User: The target is an OmpA family protein from Pseudoxanthomonas, with this sequence: MAAADVVDGRSARILFDSGSAVVPADTSARLSGVLGTLSADPGKRVRVSGFHDASGDAAANEALAKQRAEAIQQWLVVNGVAADRITLDKPAQTTGSGDADEARRVDVLVE

The binder is a nanobody, numbered sequentially along its chain, and it starts as: EVQLVESGGGLVQPGGSLRLSCAASGFTFSYFAMSWVRQAPGKGLEWVATINLNGSLTYYVDSVKGRFTISRDNAKKSLYLQMNSLRAEDTAVYYCARTSFVFSGGQLRPLFPHRGQGTLVTVSS

This is the structural model for those sequences.
């Protein structure tokens, strides 16, 4: 259970279905702490990084990781986070750690 | 189970007003952006308006800007659409939708997998 992630105001992981950049239904629950932190402190920024699992074509997977990050970035904007507070971070390697379910994710970190 | 029940449709003359309502149940209403979409006879589904989780940001298709106002009451789990200065081309079945998002084609696109049964708005003399 990701209950500790929901109460953490500094970070969250958003888990995606295979091959999908559709924003997951639990995104609001998982980002509630981050949204609260950003609302309470206008000087804070947020870093968004997208990942894919180890399977499939490398170029297509890198594009998918970027699309996932962009979906979460725009979700934050739609929910009141100014675009200039959001950094899309392109990791050196976009293959996520852990098993396939955990690798297919976007990491969100308040700085 | 997601349930969305629209009401408030009817027959109105051009230039008139209607207020649509949507009662939501079966999910945590305040966790989702909500939309109105409409379908004119023989046409595809057209997005009309979207409102974010707490109601602070609203978005409209160009053809309804300045005439329609989307709003929500999270305590009542209700979504609303105030429609003013109605035109014949606004005639459609209006659906309340729980909004999902996908990033595609360089932009965030709303998706409407959960819609109610709709309420008919007819704008005619």
């Amino acid at each position: 259970m990701a209950a500790a992630d929901v109460v953490d105001g500094r970070s969250a992981r958003i888990l995606f279905d295979s091959g999908s950049a559709v924003v997951p239904a639990d995104t609001s629950a998982r980002l509630s702490g981050v949204l609260g932190t950003l609302s309470a402190d206008p000087g804070k920024r947020v870093r968004v990084s997208g990942f894919h699992d180890a399977s499939g074509d490398a170029a297509a997977n890198e594009a998918l990781a970027k699309q996932r990050a962009e979906a979460i970035q725009q979700w934050l904007v739609v929910n009141g986070v100014a675009a200039d507070r959001i950094t899309l971070d392109k990791p050196a390697q976009t293959t996520g750690s852990g098993d396939a379910d955990e690798a297919r994710r976007v990491d969100v970190l308040v700085e | 189970e997601v349930q969305l029940v629209e009401s408030g449709g009817g027959l109105v003359q051009p230039g008139g007003s209607l207020r649509l309502s949507c009662a939501a149940s079966g999910f945590t209403f305040s966790y989702f952006a909500m939309s109105w979409v409409r379908q004119a006879p023989g046409k595809g589904l057209e997005w009309v308006a979207t409102i974010n989780l707490n109601g602070s940001l609203t978005y409209y298709v160009d053809s309804v800007k300045g005439r329609f106002t989307i709003s929500r009451d999270n305590a009542k789990k209700s979504l609303y659409l105030q429609m003013n200065s109605l035109r014949a081309e606004d005639t459609a079945v209006y659906y309340c939708a729980r909004t999902s998002f996908v990033f595609s084609g360089g932009q965030l696109r709303p998706l409407f997998p959960h819609r109610g049964q709709g309420t008919l708005v007819t704008v005619s003399s």

Which site is involved?

Advisor: It combines target loop residues A21, V22, V23 and A25 with helical residues S28, A29, Q67, E70, A71, Q74, W75, V77, V78 and N79. All structures and binding effects here are computed, not measured. The starting nanobody has no reliably predicted position on the target.

User: Does Y59W in CDR2 represent an improvement in predicted binding?

Advisor: Yes, an improvement. The nanobody now docks in a defined way, with W59 against target V78. The broader tryptophan ring plausibly covers this nonpolar side chain better than tyrosine can. This mutant becomes the parent sequence, on which further replacements are made.

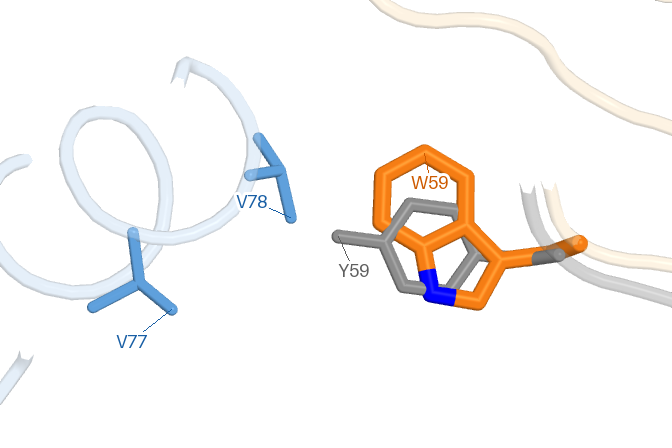
Y59W is shown near target V77 and V78, with the old side chain gray, the new one orange and target residues blue. The close-ups each come from a single predicted structure, whose polar contacts are dashed; only those that persist from model to model count as bonds in the text.

User: If the binder carried F101I in CDR3, would its predicted binding get stronger?

Advisor: No, it would weaken greatly. F101 rests against target V23, and their backbones share a hydrogen bond. With isoleucine, no dependable docking emerges. Isoleucine has the same backbone groups, so the ring may be what holds them in register. F101 stays.

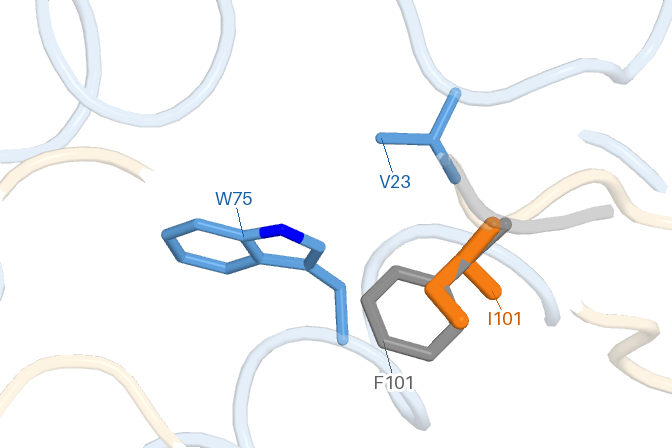
F101I is laid onto the parent's pose beside target V23 and W75.

User: Is the binder predicted to be worse after W59I than the parent sequence is?

Advisor: Yes, much worse. W59 covers target V78, whereas the mutant cannot be placed reliably. Nonpolar character alone seems insufficient here, and the reach and flat face of tryptophan probably matter. W59 is kept.

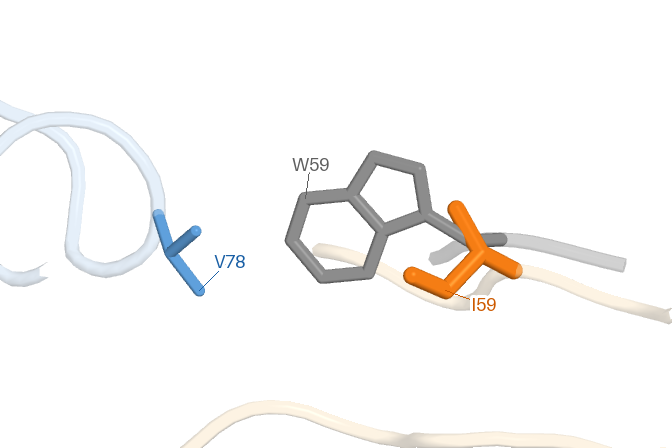
W59I is shown beside target V78.

User: Does R98N in CDR3 improve modelled binding?

Advisor: No, it is a large regression. R98 only grazes target A25, yet the mutant has no settled position. So slight a contact does not explain the result. The parent sequence retains R98.

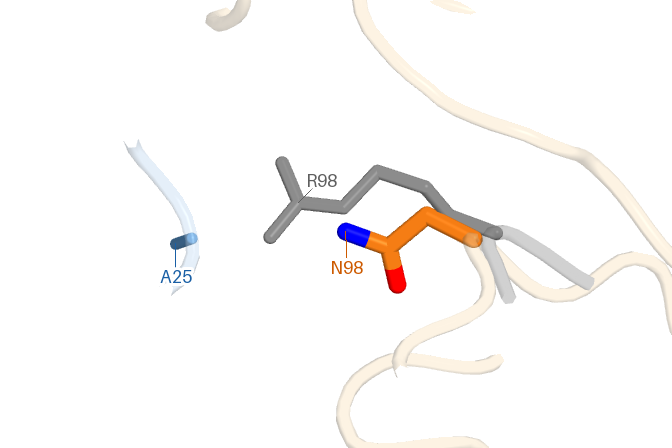
R98N is shown near target A25.

User: With L108F in CDR3, would binding be expected to strengthen?

Advisor: No, it would weaken sharply. L108 lies against Q74 and V78 on the target helix, and with phenylalanine the docking becomes uncertain. A larger, rigid ring may not fit where leucine does, so L108 remains.

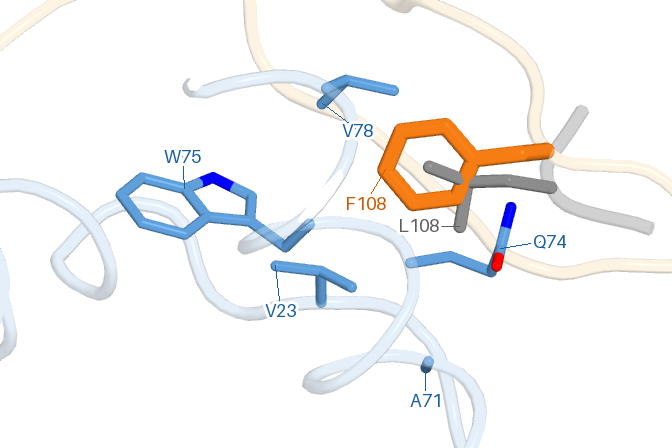
L108F is shown among target V23, A71, Q74, W75 and V78.

User: Does L53V in CDR2 make a worse predicted binder than the parent sequence?

Advisor: Yes, a far worse one. L53 contacts target W75 and N79, and its backbone hydrogen-bonds to N79. The mutant lacks a credible binding arrangement, perhaps because valine is one carbon shorter and cannot reach the same surface. L53 is retained.

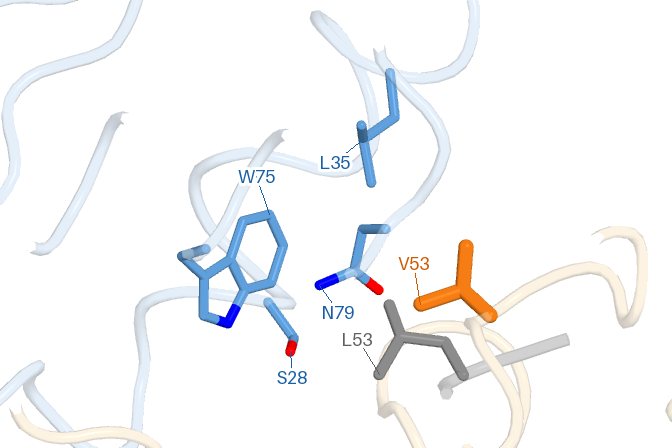
L53V is shown with target S28, L35, W75 and N79.

User: Is F103M in CDR3 an improvement in computed binding?

Advisor: Yes, an improvement. Methionine meets the same target residues as phenylalanine: E70, A71 and Q74. Its flexible chain may fit more closely over the small alanine and the carbon portions of the two polar side chains. Binder L108 also shifts its packing, gaining target A71 and losing V78. F103M joins Y59W in the parent sequence.

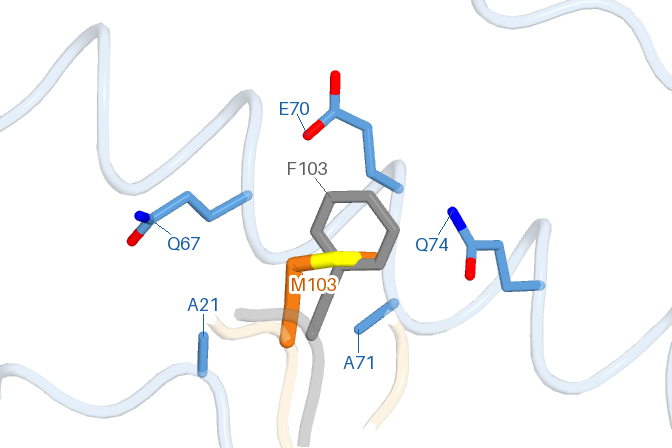
F103M is shown with target A21, Q67, E70, A71 and Q74.

User: If the binder carried F101V, would modelled binding get stronger?

Advisor: No, it would become much weaker. F101 has both packing and a backbone hydrogen bond with target V23, while the valine mutant finds no clear position. Together with F101I, this suggests that smaller, beta-branched side chains cannot stand in for the ring. The parent sequence is unchanged.

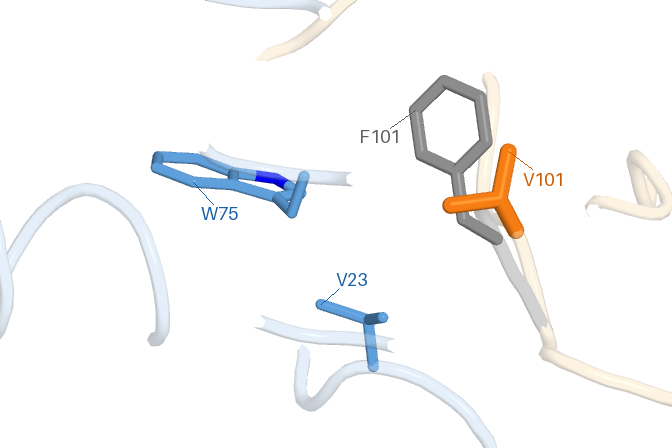
F101V is laid onto the parent's pose near target V23 and W75.

User: Is the binder expected to be worse after M103G?

Advisor: Yes, far worse. Glycine removes the side chain lying across target E70, A71 and Q74, and the docking is no longer trustworthy. Lost packing and a looser loop could both contribute. M103 stays.

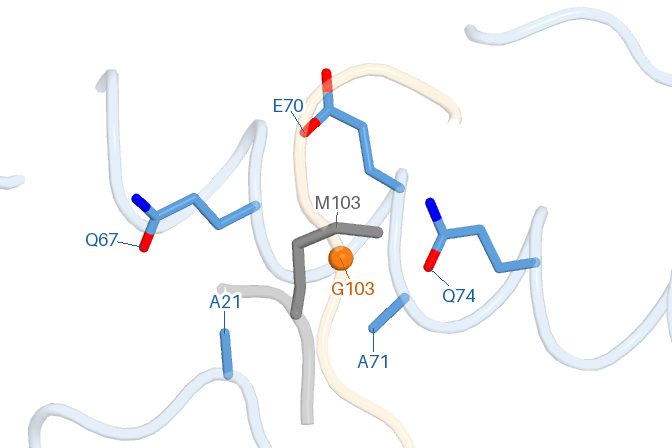
M103G is shown beside target A21, Q67, E70, A71 and Q74.

User: Does L108T improve predicted binding?

Advisor: No, it is a major regression. L108 now sits against target A71 and Q74, with its backbone hydrogen-bonded to Q74. The mutant has no convincing placement. Threonine is shorter and more polar, so it probably fills this space poorly. The parent sequence keeps leucine.

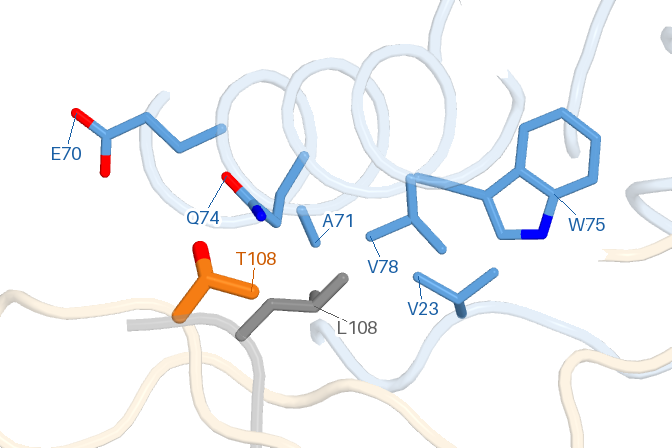
L108T is shown among target V23, E70, A71, Q74, W75 and V78.

User: Would Q107R in CDR3 make computed binding stronger?

Advisor: Yes, it would get stronger. Both glutamine and arginine only brush target Q74, but the backbone of neighbouring binder G106 gains a hydrogen bond to Q74. The benefit may therefore be indirect, through a small adjustment of the loop. Q107R is carried forward.

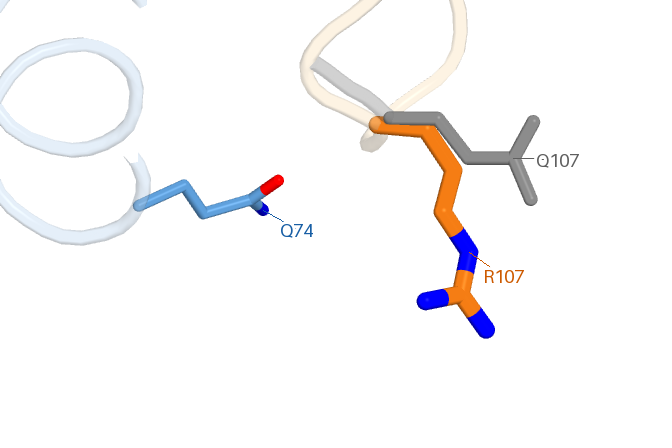
Q107R is shown near target Q74.

User: Is predicted binding worse after S100G in CDR3?

Advisor: No, it is better. Neither serine nor glycine keeps a consistent contact with the target, but binder L111 now packs against target V22. Glycine permits backbone angles that serine disfavors, which may let CDR3 settle against the target loop. S100G enters the parent sequence.

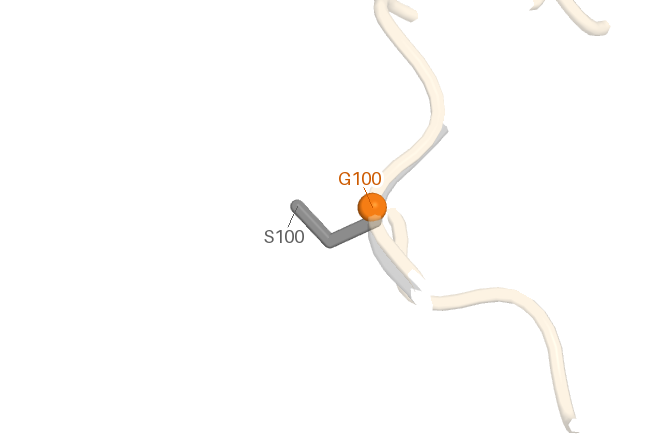
S100G is shown with no target residue close enough to be drawn.

User: Does L108W represent an improvement in modelled binding?

Advisor: No, a large regression. In the current parent sequence, L108 nestles against target A71, Q74 and W75 and keeps its backbone hydrogen bond to Q74. Tryptophan leaves the docking unresolved. Alongside phenylalanine and threonine, this points to a space suited to leucine's size and shape, and L108 stays.

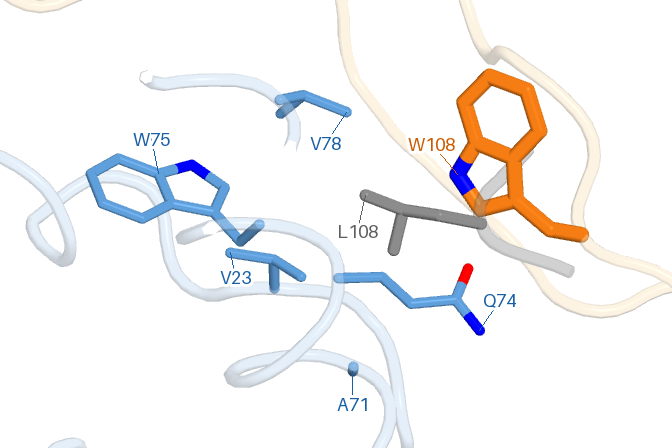
L108W is laid onto the parent's pose among target V23, A71, Q74, W75 and V78.

User: If the binder carried L53Q, would binding be expected to get stronger?

Advisor: No, it would weaken greatly. Glutamine hydrogen-bonds to target N79 but gives up leucine's packing against W75 and N79. Binder L111 also loses its contact with target V22. The polar bond apparently cannot repay the lost packing, so the replacement is dropped.

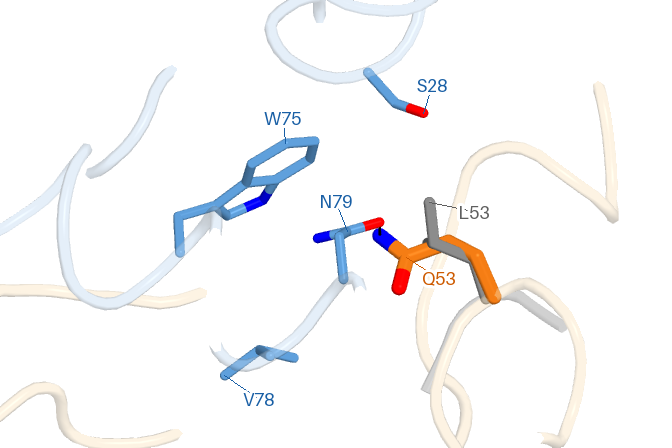
L53Q is shown with target S28, W75, V78 and N79.

User: With Q107R and S100G now present, is M103G predicted to bind worse than the parent sequence?

Advisor: Yes, again far worse. M103 here spans target Q67, E70, A71 and Q74, and its backbone hydrogen-bonds to that of target A21. The glycine mutant cannot be docked with confidence, suggesting that the gains elsewhere in CDR3 do not make this side chain dispensable. M103 is kept.

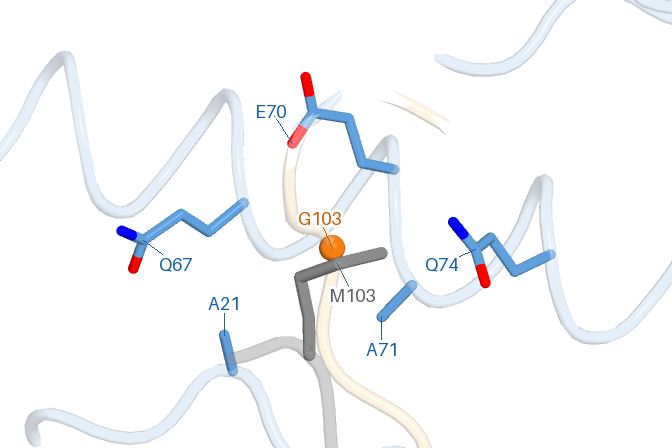
M103G is shown with target A21, Q67, E70, A71 and Q74.

User: Does M103R improve computed binding?

Advisor: No, it is a severe regression. Arginine could in principle pair with target E70, but methionine's packing along the helix gives way to an uncertain placement. A charged group may be poorly accommodated near target A71. Methionine remains.

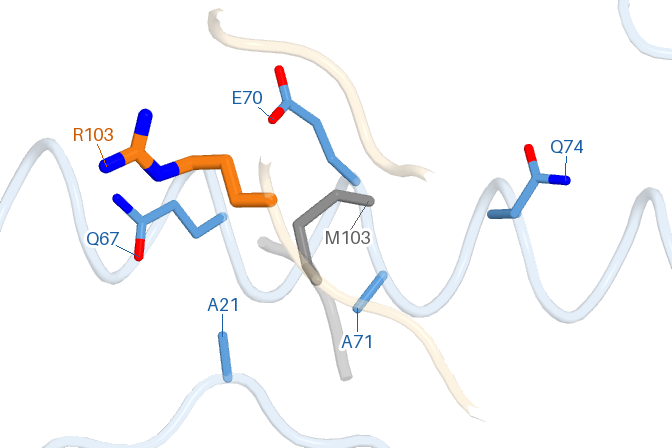
M103R is shown beside target A21, Q67, E70, A71 and Q74.

User: Would N52I in CDR2 strengthen predicted binding?

Advisor: No, it would weaken it greatly. N52 touches target V78 and hydrogen-bonds to its backbone. Isoleucine contacts V78 and N79, but its side chain cannot make that bond, and binder L53 loses its packing against target W75 and N79. Asparagine probably anchors the loop so that its neighbour sits well. N52 stays.

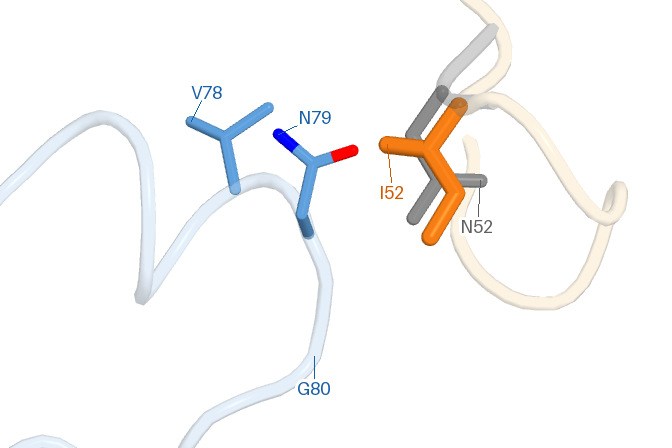
N52I is shown near target V78, N79 and G80.

User: Which design is best overall?

Advisor: It is Y59W/S100G/F103M/Q107R, which has a confidently modelled interface and is predicted to bind far better than the start. Its sequence is: EVQLVESGGGLVQPGGSLRLSCAASGFTFSYFAMSWVRQAPGKGLEWVATINLNGSLTWYVDSVKGRFTISRDNAKKSLYLQMNSLRAEDTAVYYCARTGFVMSGGRLRPLFPHRGQGTLVTVSS

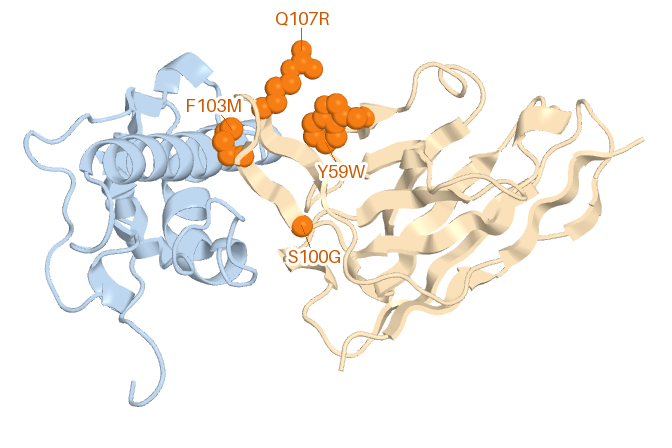
The whole final complex is shown with the target pale blue, the binder pale orange and the side chains that differ from the start as orange spheres.

User: What does this target want from a binder?

Advisor: The predictions favor closely fitted nonpolar side chains supported by hydrogen bonds involving the backbone. In CDR3, aromatic F101 and flexible, uncharged M103 pair their backbones with target V23 and A21, while M103 and medium-sized L108 cover the helix around target A71 and Q74. Binder V102 and L111 meet target V22, and the backbones of G106 and L108 bond to target Q74. Glycine at 100 and arginine at 107 appear to help indirectly.

In CDR2, the predictions favor a broad tryptophan at 59 and a hydrogen-bonding asparagine at 52, both on target V78, with leucine at 53 against target W75 and N79. In CDR1, Y31 contacts target S28 and A29, and F32 contacts target A25, though no mutant tests them.

They disfavor smaller side chains at 59 and 101, glycine or arginine at 103, aromatic rings or threonine at 108, and a shorter or polar residue at 53. They also argue against trading the hydrogen bond at 52 for nonpolar contact, or replacing R98 with asparagine, however lightly it touches the target.